# Fitting a nanobody to SpoIIID

How does a protein grip a surface where charged and oily side chains lie next to each other? Covering a charge costs it some of its water, while covering an aromatic ring can pay, and a binder has to settle both accounts at once. Our target, the sporulation transcriptional regulator SpoIIID from Clostridia, poses this problem on a mostly helical face that mixes glutamates with aromatic residues.

Target sequence: MYAYIEERVLSLAEYIIEHESTVRAAAREFGISKSTVHQDMQTRLRQLDPMLAKEVRAILNKNKEERHIRGGMATYRKYKGEDHI

Starting nanobody: QVQLVESGGGLVQPGGSLRLSCAASGRFSVSSYTYVMAWFRQAPGQGLEAVATIDGRRGRTYYADSVKGRFTISRDNSKNTLYLQMNSLRAEDTAVYYCAAIAFRNGDVDYWGQGTLVTVSS

The predicted pose of the binder on its target:
Amino acid sequence: MYAYIEERVLSLAEYIIEHESTVRAAAREFGISKSTVHQDMQTRLRQLDPMLAKEVRAILNKNKEERHIRGGMATYRKYKGEDHI
Amino acid sequence: QVQLVESGGGLVQPGGSLRLSCAASGRFSVSSYTYVMAWFRQAPGQGLEAVATIDGRRGRTYYADSVKGRFTISRDNSKNTLYLQMNSLRAEDTAVYYCAAIAFRNGDVDYWGQGTLVTVSS
Repeated sequence: MYAYIEERVLSLAEYIIEHESTVRAAAREFGISKSTVHQDMQTRLRQLDPMLAKEVRAILNKNKEERHIRGGMATYRKYKGEDHI
Repeated sequence: QVQLVESGGGLVQPGGSLRLSCAASGRFSVSSYTYVMAWFRQAPGQGLEAVATIDGRRGRTYYADSVKGRFTISRDNSKNTLYLQMNSLRAEDTAVYYCAAIAFRNGDVDYWGQGTLVTVSS
């Protein structure tokens, strides 16, 4: 793994942990694609620091579950007429 | 506008010490998650060499083999300033030293300082 990529992977991990960030928010902050964040966090981080990878995964899984709930509620409110009254 | 301004260069004898400073201004932080702060150097007639880097909020550091154990990169977030402490200087350390901000998005330097000359000579 190239040193530049290793530095990015660790900085992404720090950002996600400190802000409890989503993949989308981290991608926007770093100016990289969501797929690059996924690869960095799923594959590259696991090779560099397996314990840090577990911490990041727990945050991302929690955010996925909360986003799913939150997204459903936002869609429900729009559909039930907040935008059509 | 982002500016990086180096200072602290000069003439020093072999074995001496010197500390370089790089003051960052504008809406840029030396502790940004999205940049690696770096010192580069260019000796006369040579290409650029990455000397030291510092990244992330925790300040992970990396050094070129030629300077390990002699140089220390650091920063002071309250002053928004990057430092390079250079100890046990050698003639081959003679170069123009540049402060740089390397963007994680593409690995390119977004911001360069103008450089400060370090001359190590008897």

All the structures and changes in binding here come from calculation, and none from experiment. Each design makes a mutation in the reference, meaning the best design so far, and is compared with it. The nanobody's binding loops are called CDR1, CDR2 and CDR3.

## F104L

What happens when F104L trades a ring in CDR3 for a smaller, branched side chain? Predicted binding is much stronger, and this design becomes the reference. F104 lies against target Y4, E7, R8, S11 and F30, with a backbone hydrogen bond to Y4. Leucine keeps the packing with Y4, E7 and R8, and the backbone bond moves to R8.

Elsewhere, binder Y33 and R105 gain backbone hydrogen bonds to target S11 and R8, respectively, and binder R60 gains a salt bridge to E7, although binder R57 loses its backbone bond to E14. The smaller residue may let the whole interface settle more comfortably.

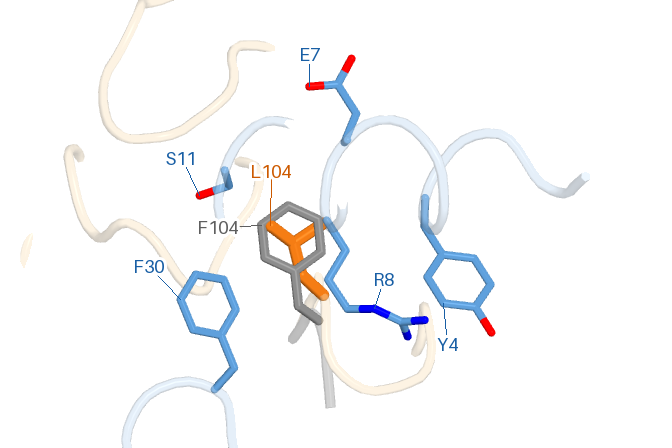
F104L is shown with the old side chain in gray, the new one in orange, and target Y4, E7, R8, S11 and F30 in blue. Dashes in these pictures mark polar contacts in a single prediction; the text counts only contacts that most of the models share.

## R105G

Can the next CDR3 residue do without its side chain, as in R105G? The design ranks far worse. R105 makes a backbone hydrogen bond to target R8, whereas the glycine variant cannot be placed reliably on the target. Glycine allows many more backbone shapes, so it may loosen the loop that presents this bond.

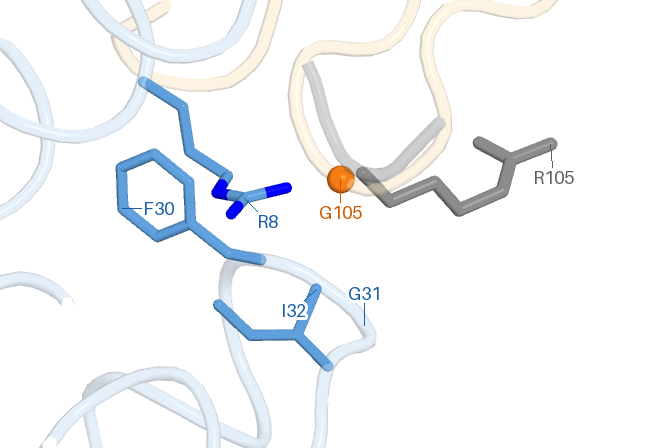
R105G is shown near target R8, F30, G31 and I32.

## Y33P

How does CDR1 respond to proline, in Y33P? There is a large predicted loss. The tyrosine nestles against target E14, Y15, H19 and F30, hydrogen bonds to E18 and makes a backbone bond to S11. Proline only grazes S11 and F30. It lacks the aromatic face and hydroxyl, and it restricts the backbone, any of which could contribute.

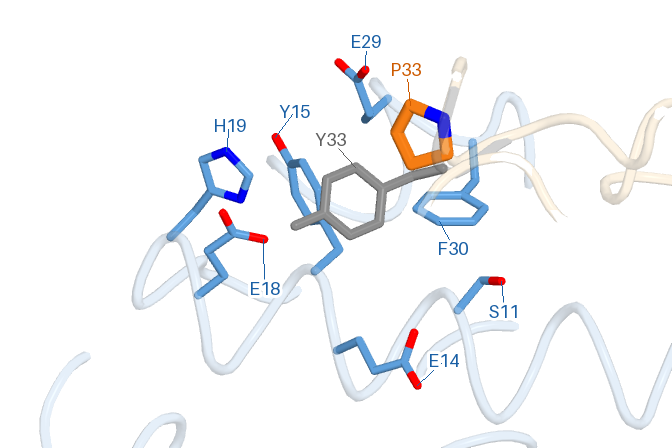
Y33P appears with target residues including S11, Y15, E18 and F30.

## Y33L

Would leucine, hydrophobic and easier on the backbone, serve in the same place? Y33L also ranks far worse than the reference. Of the tyrosine's broad set of contacts, only packing against target Y15 remains, and the hydrogen bonds to S11 and E18 are gone. Hydrophobicity alone seems unable to replace a flat ring with a polar tip.

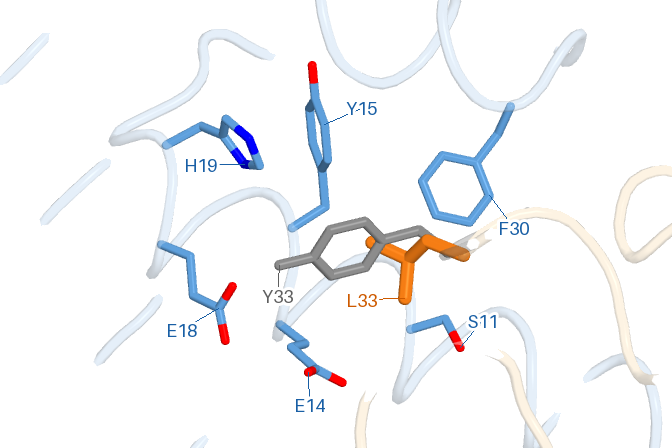
Y33L is drawn beside target S11, E14, Y15, E18, H19 and F30.

## N106T

What about exchanging one small polar residue for another in CDR3? N106T is strongly disfavored by the calculation. Both asparagine and threonine merely brush target Y4, but the neighbors change: binder L104 and R105 lose their backbone hydrogen bonds to target R8, while R105 picks up packing against G31. Threonine branches close to the backbone and may push the loop into another shape.

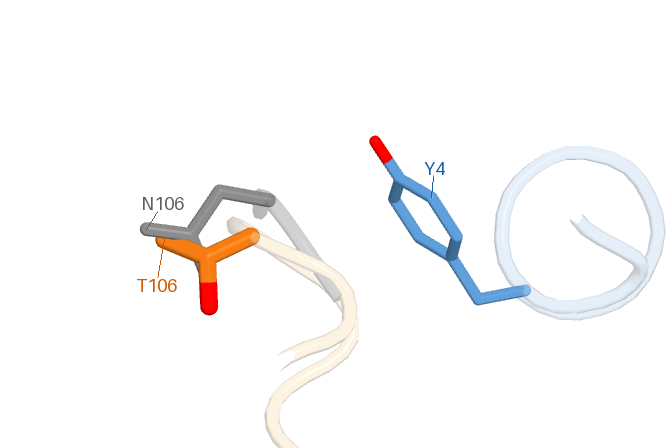
N106T is shown next to target Y4.

## R105K

Does it matter which positive residue occupies position 105 of CDR3? With R105K, predicted binding is essentially unchanged, and the reference keeps its arginine. Lysine preserves the backbone hydrogen bond to target R8, and binder Y62 gains a hydrogen bond to target E7 without evident benefit. Arginine's particular head group therefore appears dispensable here.

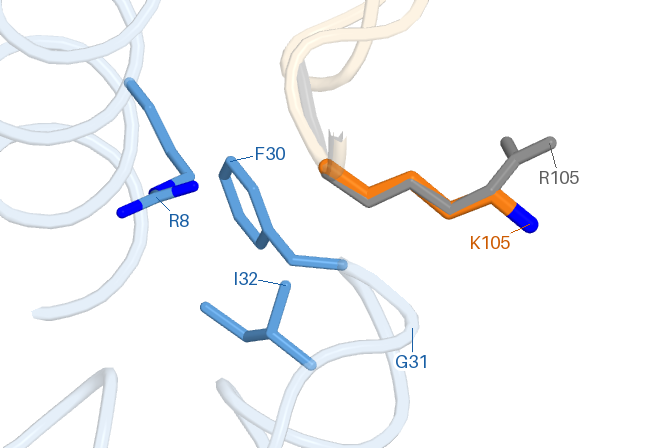
R105K appears with target R8, F30, G31 and I32.

## N106G

And if N106G gives CDR3 more freedom to bend? Predicted binding is much weaker. Glycine, like asparagine, has little contact with target Y4, yet binder R105 again loses its backbone hydrogen bond to target R8. Since both a branched residue and a flexible one disturb that bond, asparagine probably supports a specific loop shape.

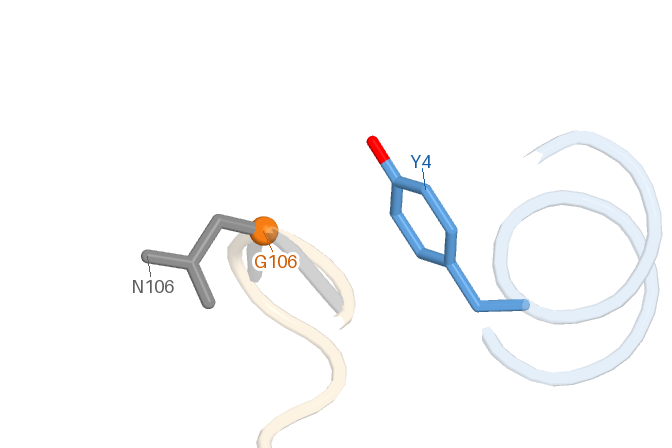
N106G is drawn beside target Y4.

## Y33D

Can a short, charged side chain take the tyrosine's place in CDR1? Y33D brings a large predicted loss. Where tyrosine spans the target from S11 and E18 to F30, the aspartate variant yields no dependable arrangement of the complex. A plausible reading is that it both removes the ring's packing and brings negative charge toward target E14 and E18.

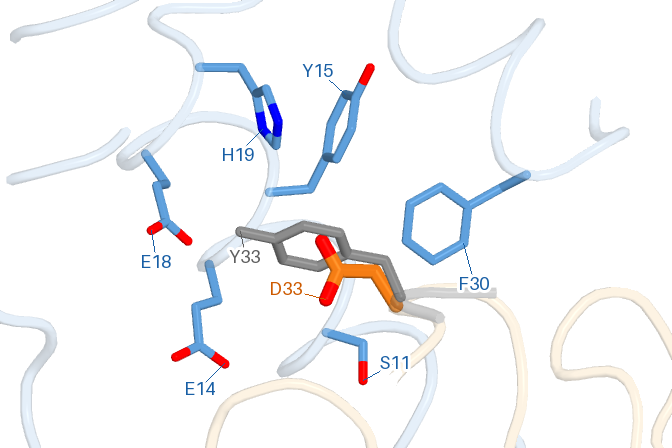
Y33D is shown among target S11, E14, Y15, E18, H19 and F30.

## T34V

What follows when T34V replaces a hydroxyl with a methyl group in CDR1? Predicted binding is improved, and the mutation joins F104L in the reference. Threonine and valine have nearly the same shape, and both rest against target E29 and F30, so the contacts alone do not explain the gain. A wholly nonpolar side chain may better suit the ring of F30 and the carbon stem of E29.

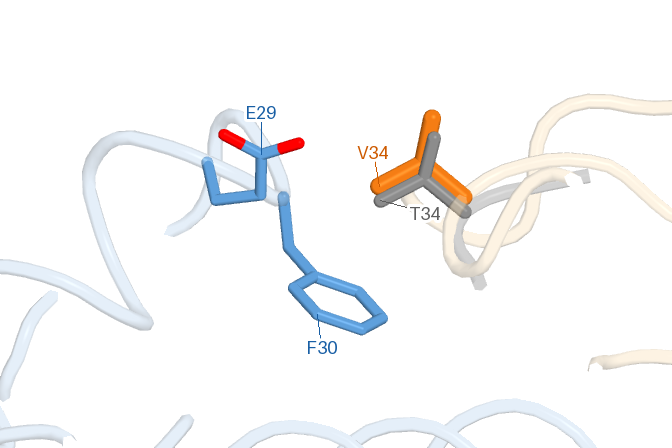
T34V is shown with target E29 and F30, the old binder laid onto the new pose.

## R58N

Turning to CDR2, how does the shorter, neutral side chain of R58N fare? It ranks far worse. R58 lies along target E14 and forms a salt bridge with it; with asparagine, the calculation finds no convincing placement for the binder. Losing both reach and positive charge beside an acidic patch is the likely cost.

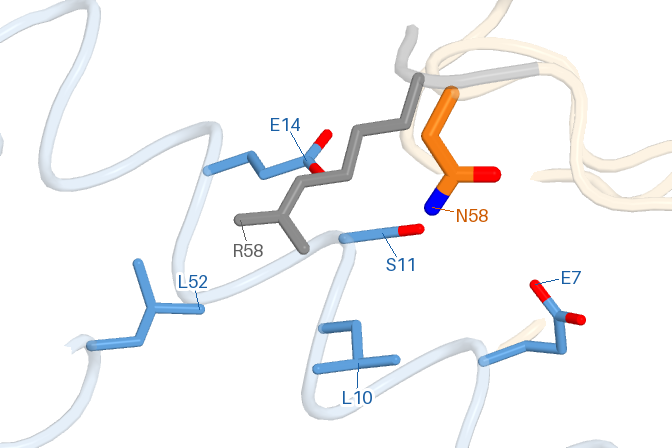
R58N appears with target E7, L10, S11, E14 and L52.

## R57K

What does R57K do one position earlier in CDR2? It leaves predicted binding about the same, and is not carried forward. In the reference, R57 forms a salt bridge with target E18, while lysine makes a backbone hydrogen bond to target E14 instead. One interaction may offset the other, with a positive charge staying near the glutamates either way.

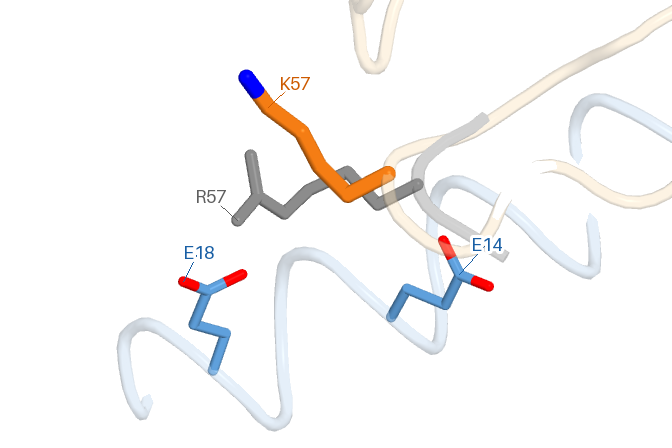
R57K is drawn beside target E14 and E18.

## D55E

Suppose D55E lengthens an acidic side chain in CDR2: which way does the ranking move? The design ranks worse. D55 presses against target E7 despite their like charges. Glutamate keeps that uneasy proximity but loses the packing, and binder R58 and R60 lose their packing against target E14 and L10, respectively. The longer acid may nudge the loop away without relieving the repulsion.

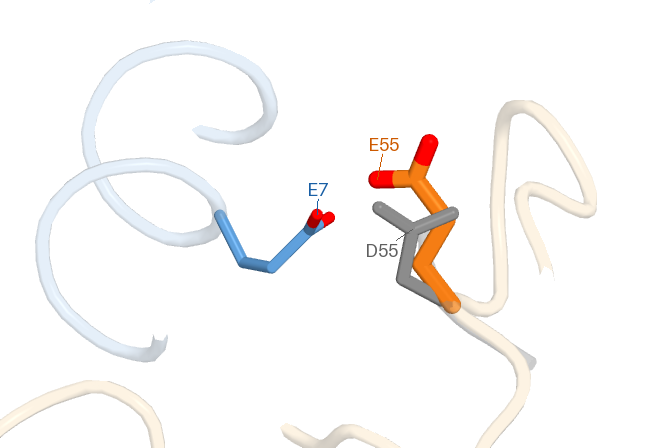
D55E is shown next to target E7.

## R105S

Is a small polar residue enough at position 105 of CDR3? Predicted binding is reduced with R105S. The backbone hydrogen bond to target R8 disappears, and serine only skims target Y4, R8, F30, G31 and I32. A new backbone bond from binder R58 to target E14 does not make up the difference. With lysine tolerated, serine worse and glycine far worse, the position seems to prefer a long, positive side chain, though these variants do not separate length from charge.

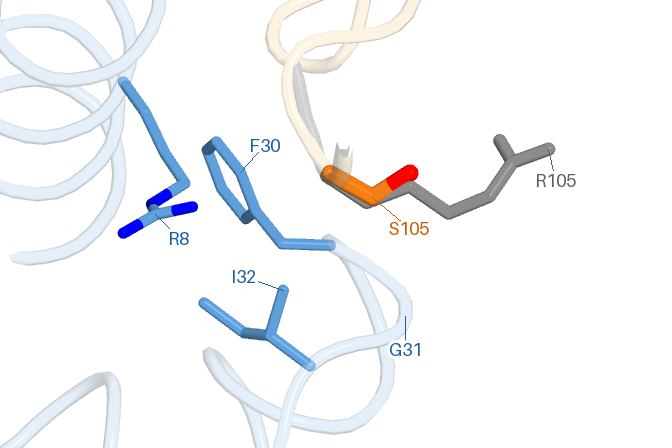
R105S appears with target R8, F30, G31 and I32.

## R60K

Are arginine and lysine interchangeable at position 60 in CDR2? R60K gives a predicted loss. Arginine forms a salt bridge with target E7 and leans on L10, whereas lysine scarcely reaches E7. A salt bridge to target E14 also passes from binder R58 to R57. Because the charge is conserved, arginine's greater reach and broad, flat head are probably what count here.

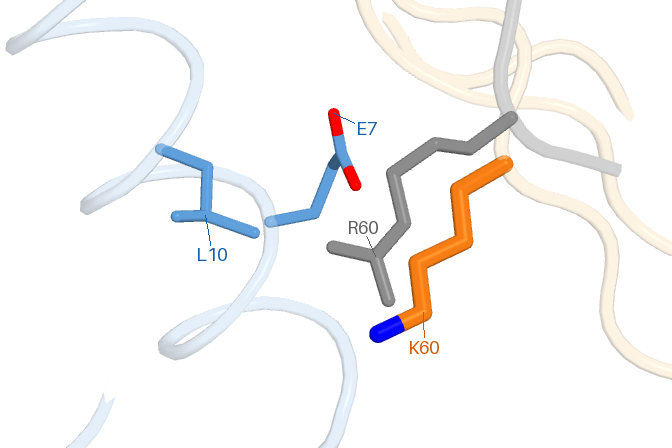
R60K is drawn beside target E7 and L10.

## G107R

What if G107R adds a positive side chain to CDR3? The calculation strongly disfavors it. In the reference, glycine makes only glancing contact with target Y4, and the arginine variant has no trustworthy bound structure to inspect. There may be too little room, or the loop may need a backbone shape that glycine adopts most easily.

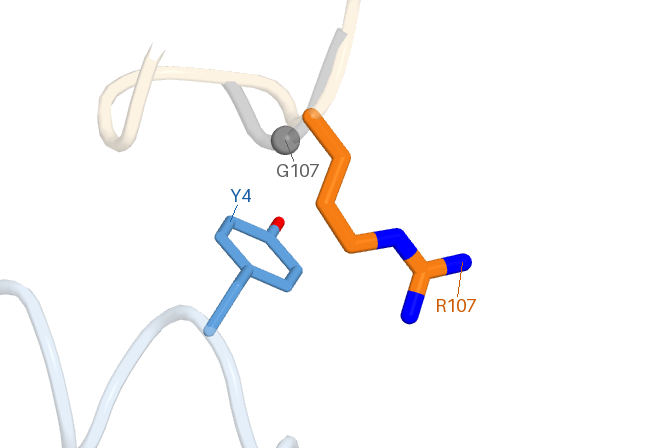
G107R is shown next to target Y4.

## D55G

What comes of removing the CDR2 aspartate's side chain with D55G? The result is a predicted gain, and the reference now carries this mutation too. Aspartate holds a negative charge against target E7. Glycine hardly contacts E7, while its binder neighbor G56 gains a backbone hydrogen bond to that residue. Relief of repulsion is a reasonable explanation, consistent with the loss from D55E, although extra room and flexibility could also help.

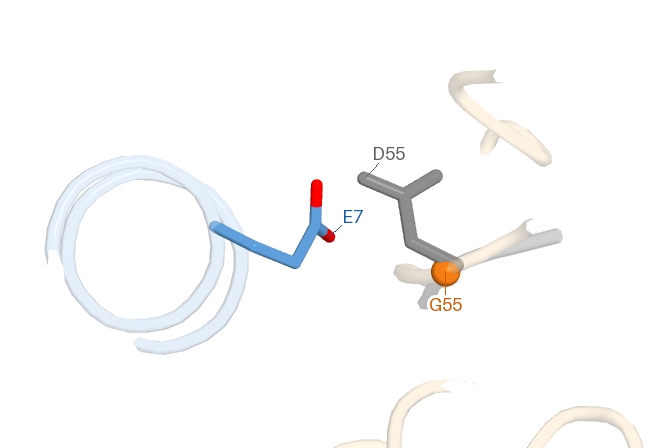
D55G appears with target E7.

## N106Y

How does an aromatic ring fare at position 106 of CDR3? Predicted binding is weaker with N106Y. Despite its size, tyrosine engages target Y4 as faintly as asparagine does. Binder R105 gains packing against target G31, but binder L104 loses its backbone hydrogen bond to target R8. Threonine, glycine and tyrosine all disturb the neighboring bonds to R8, which supports a structural role for asparagine.

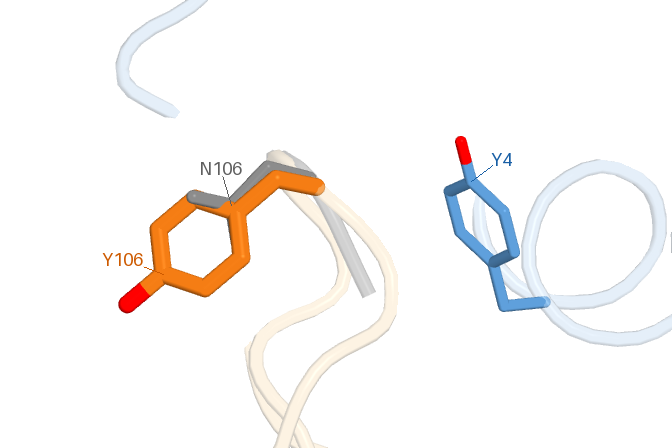
N106Y is drawn beside target Y4.

## L104R

Would a long, charged side chain suit position 104 of CDR3? L104R ranks far worse. Leucine fits against target Y4, E7 and R8 and makes a backbone hydrogen bond to R8; with arginine, the binder's position becomes uncertain. Arginine could in principle pair with E7, but it would also approach the positive R8, and this spot seems to prefer something compact and nonpolar.

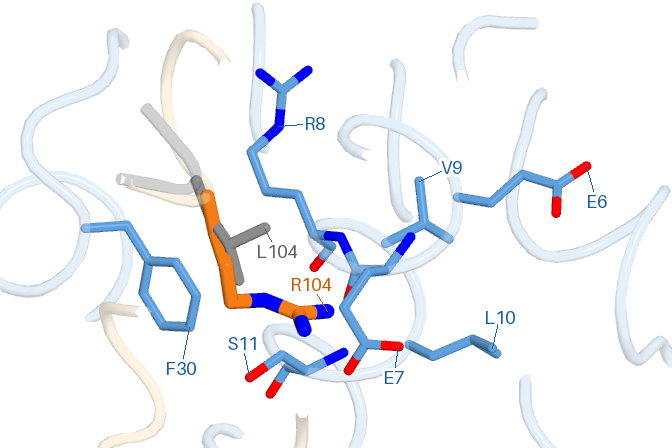
L104R is shown with target residues including E7, R8, S11 and F30, the variant laid onto the earlier design's pose.

## What this target asks of a binder

The best design overall is F104L/T34V/D55G, which ranks far better than the start and has a confidently modelled interface.

Its sequence: QVQLVESGGGLVQPGGSLRLSCAASGRFSVSSYVYVMAWFRQAPGQGLEAVATIGGRRGRTYYADSVKGRFTISRDNSKNTLYLQMNSLRAEDTAVYYCAAIALRNGDVDYWGQGTLVTVSS

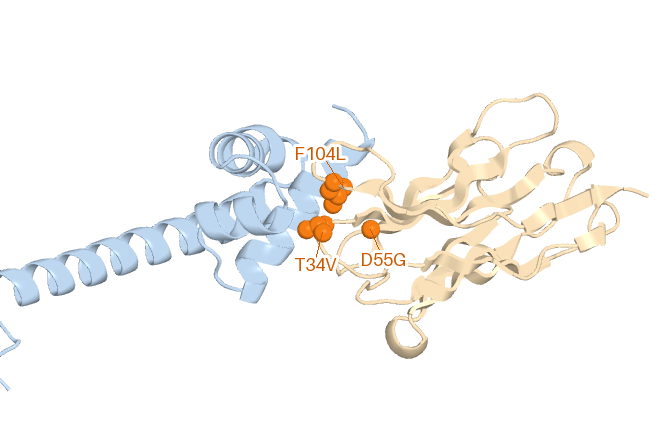
The whole final complex is shown with the target in pale blue, the binder in pale orange and the side chains that differ from the start as orange spheres.

In CDR1, the predictions favor tyrosine at binder position 33, where it covers target E14, Y15, H19 and F30 and hydrogen bonds to E18. Proline, leucine and aspartate all fall far short. Beside it, valine is preferred to threonine at position 34, against target E29 and F30.

In CDR2, they favor positive side chains facing the target's glutamates. In the final model, binder R57 pairs with target E18, R58 with E14, and R60 with both E7 and E14. Lysine serves at 57, but arginine is preferred at 60, and a short neutral residue is costly at 58. At binder position 55, close to target E7, glycine is favored over either acid.

In CDR3, they favor a compact hydrophobic leucine at 104, against target Y4, E7 and R8, followed by arginine or lysine at 105. Binder N106 and G107 are best retained even though they contact little, probably because they shape the loop. The calculations argue against disturbing the backbone bonds to target R8, and against adding arginine at binder positions 104 or 107: even on this acidic face, positive charge is favored only where it fits.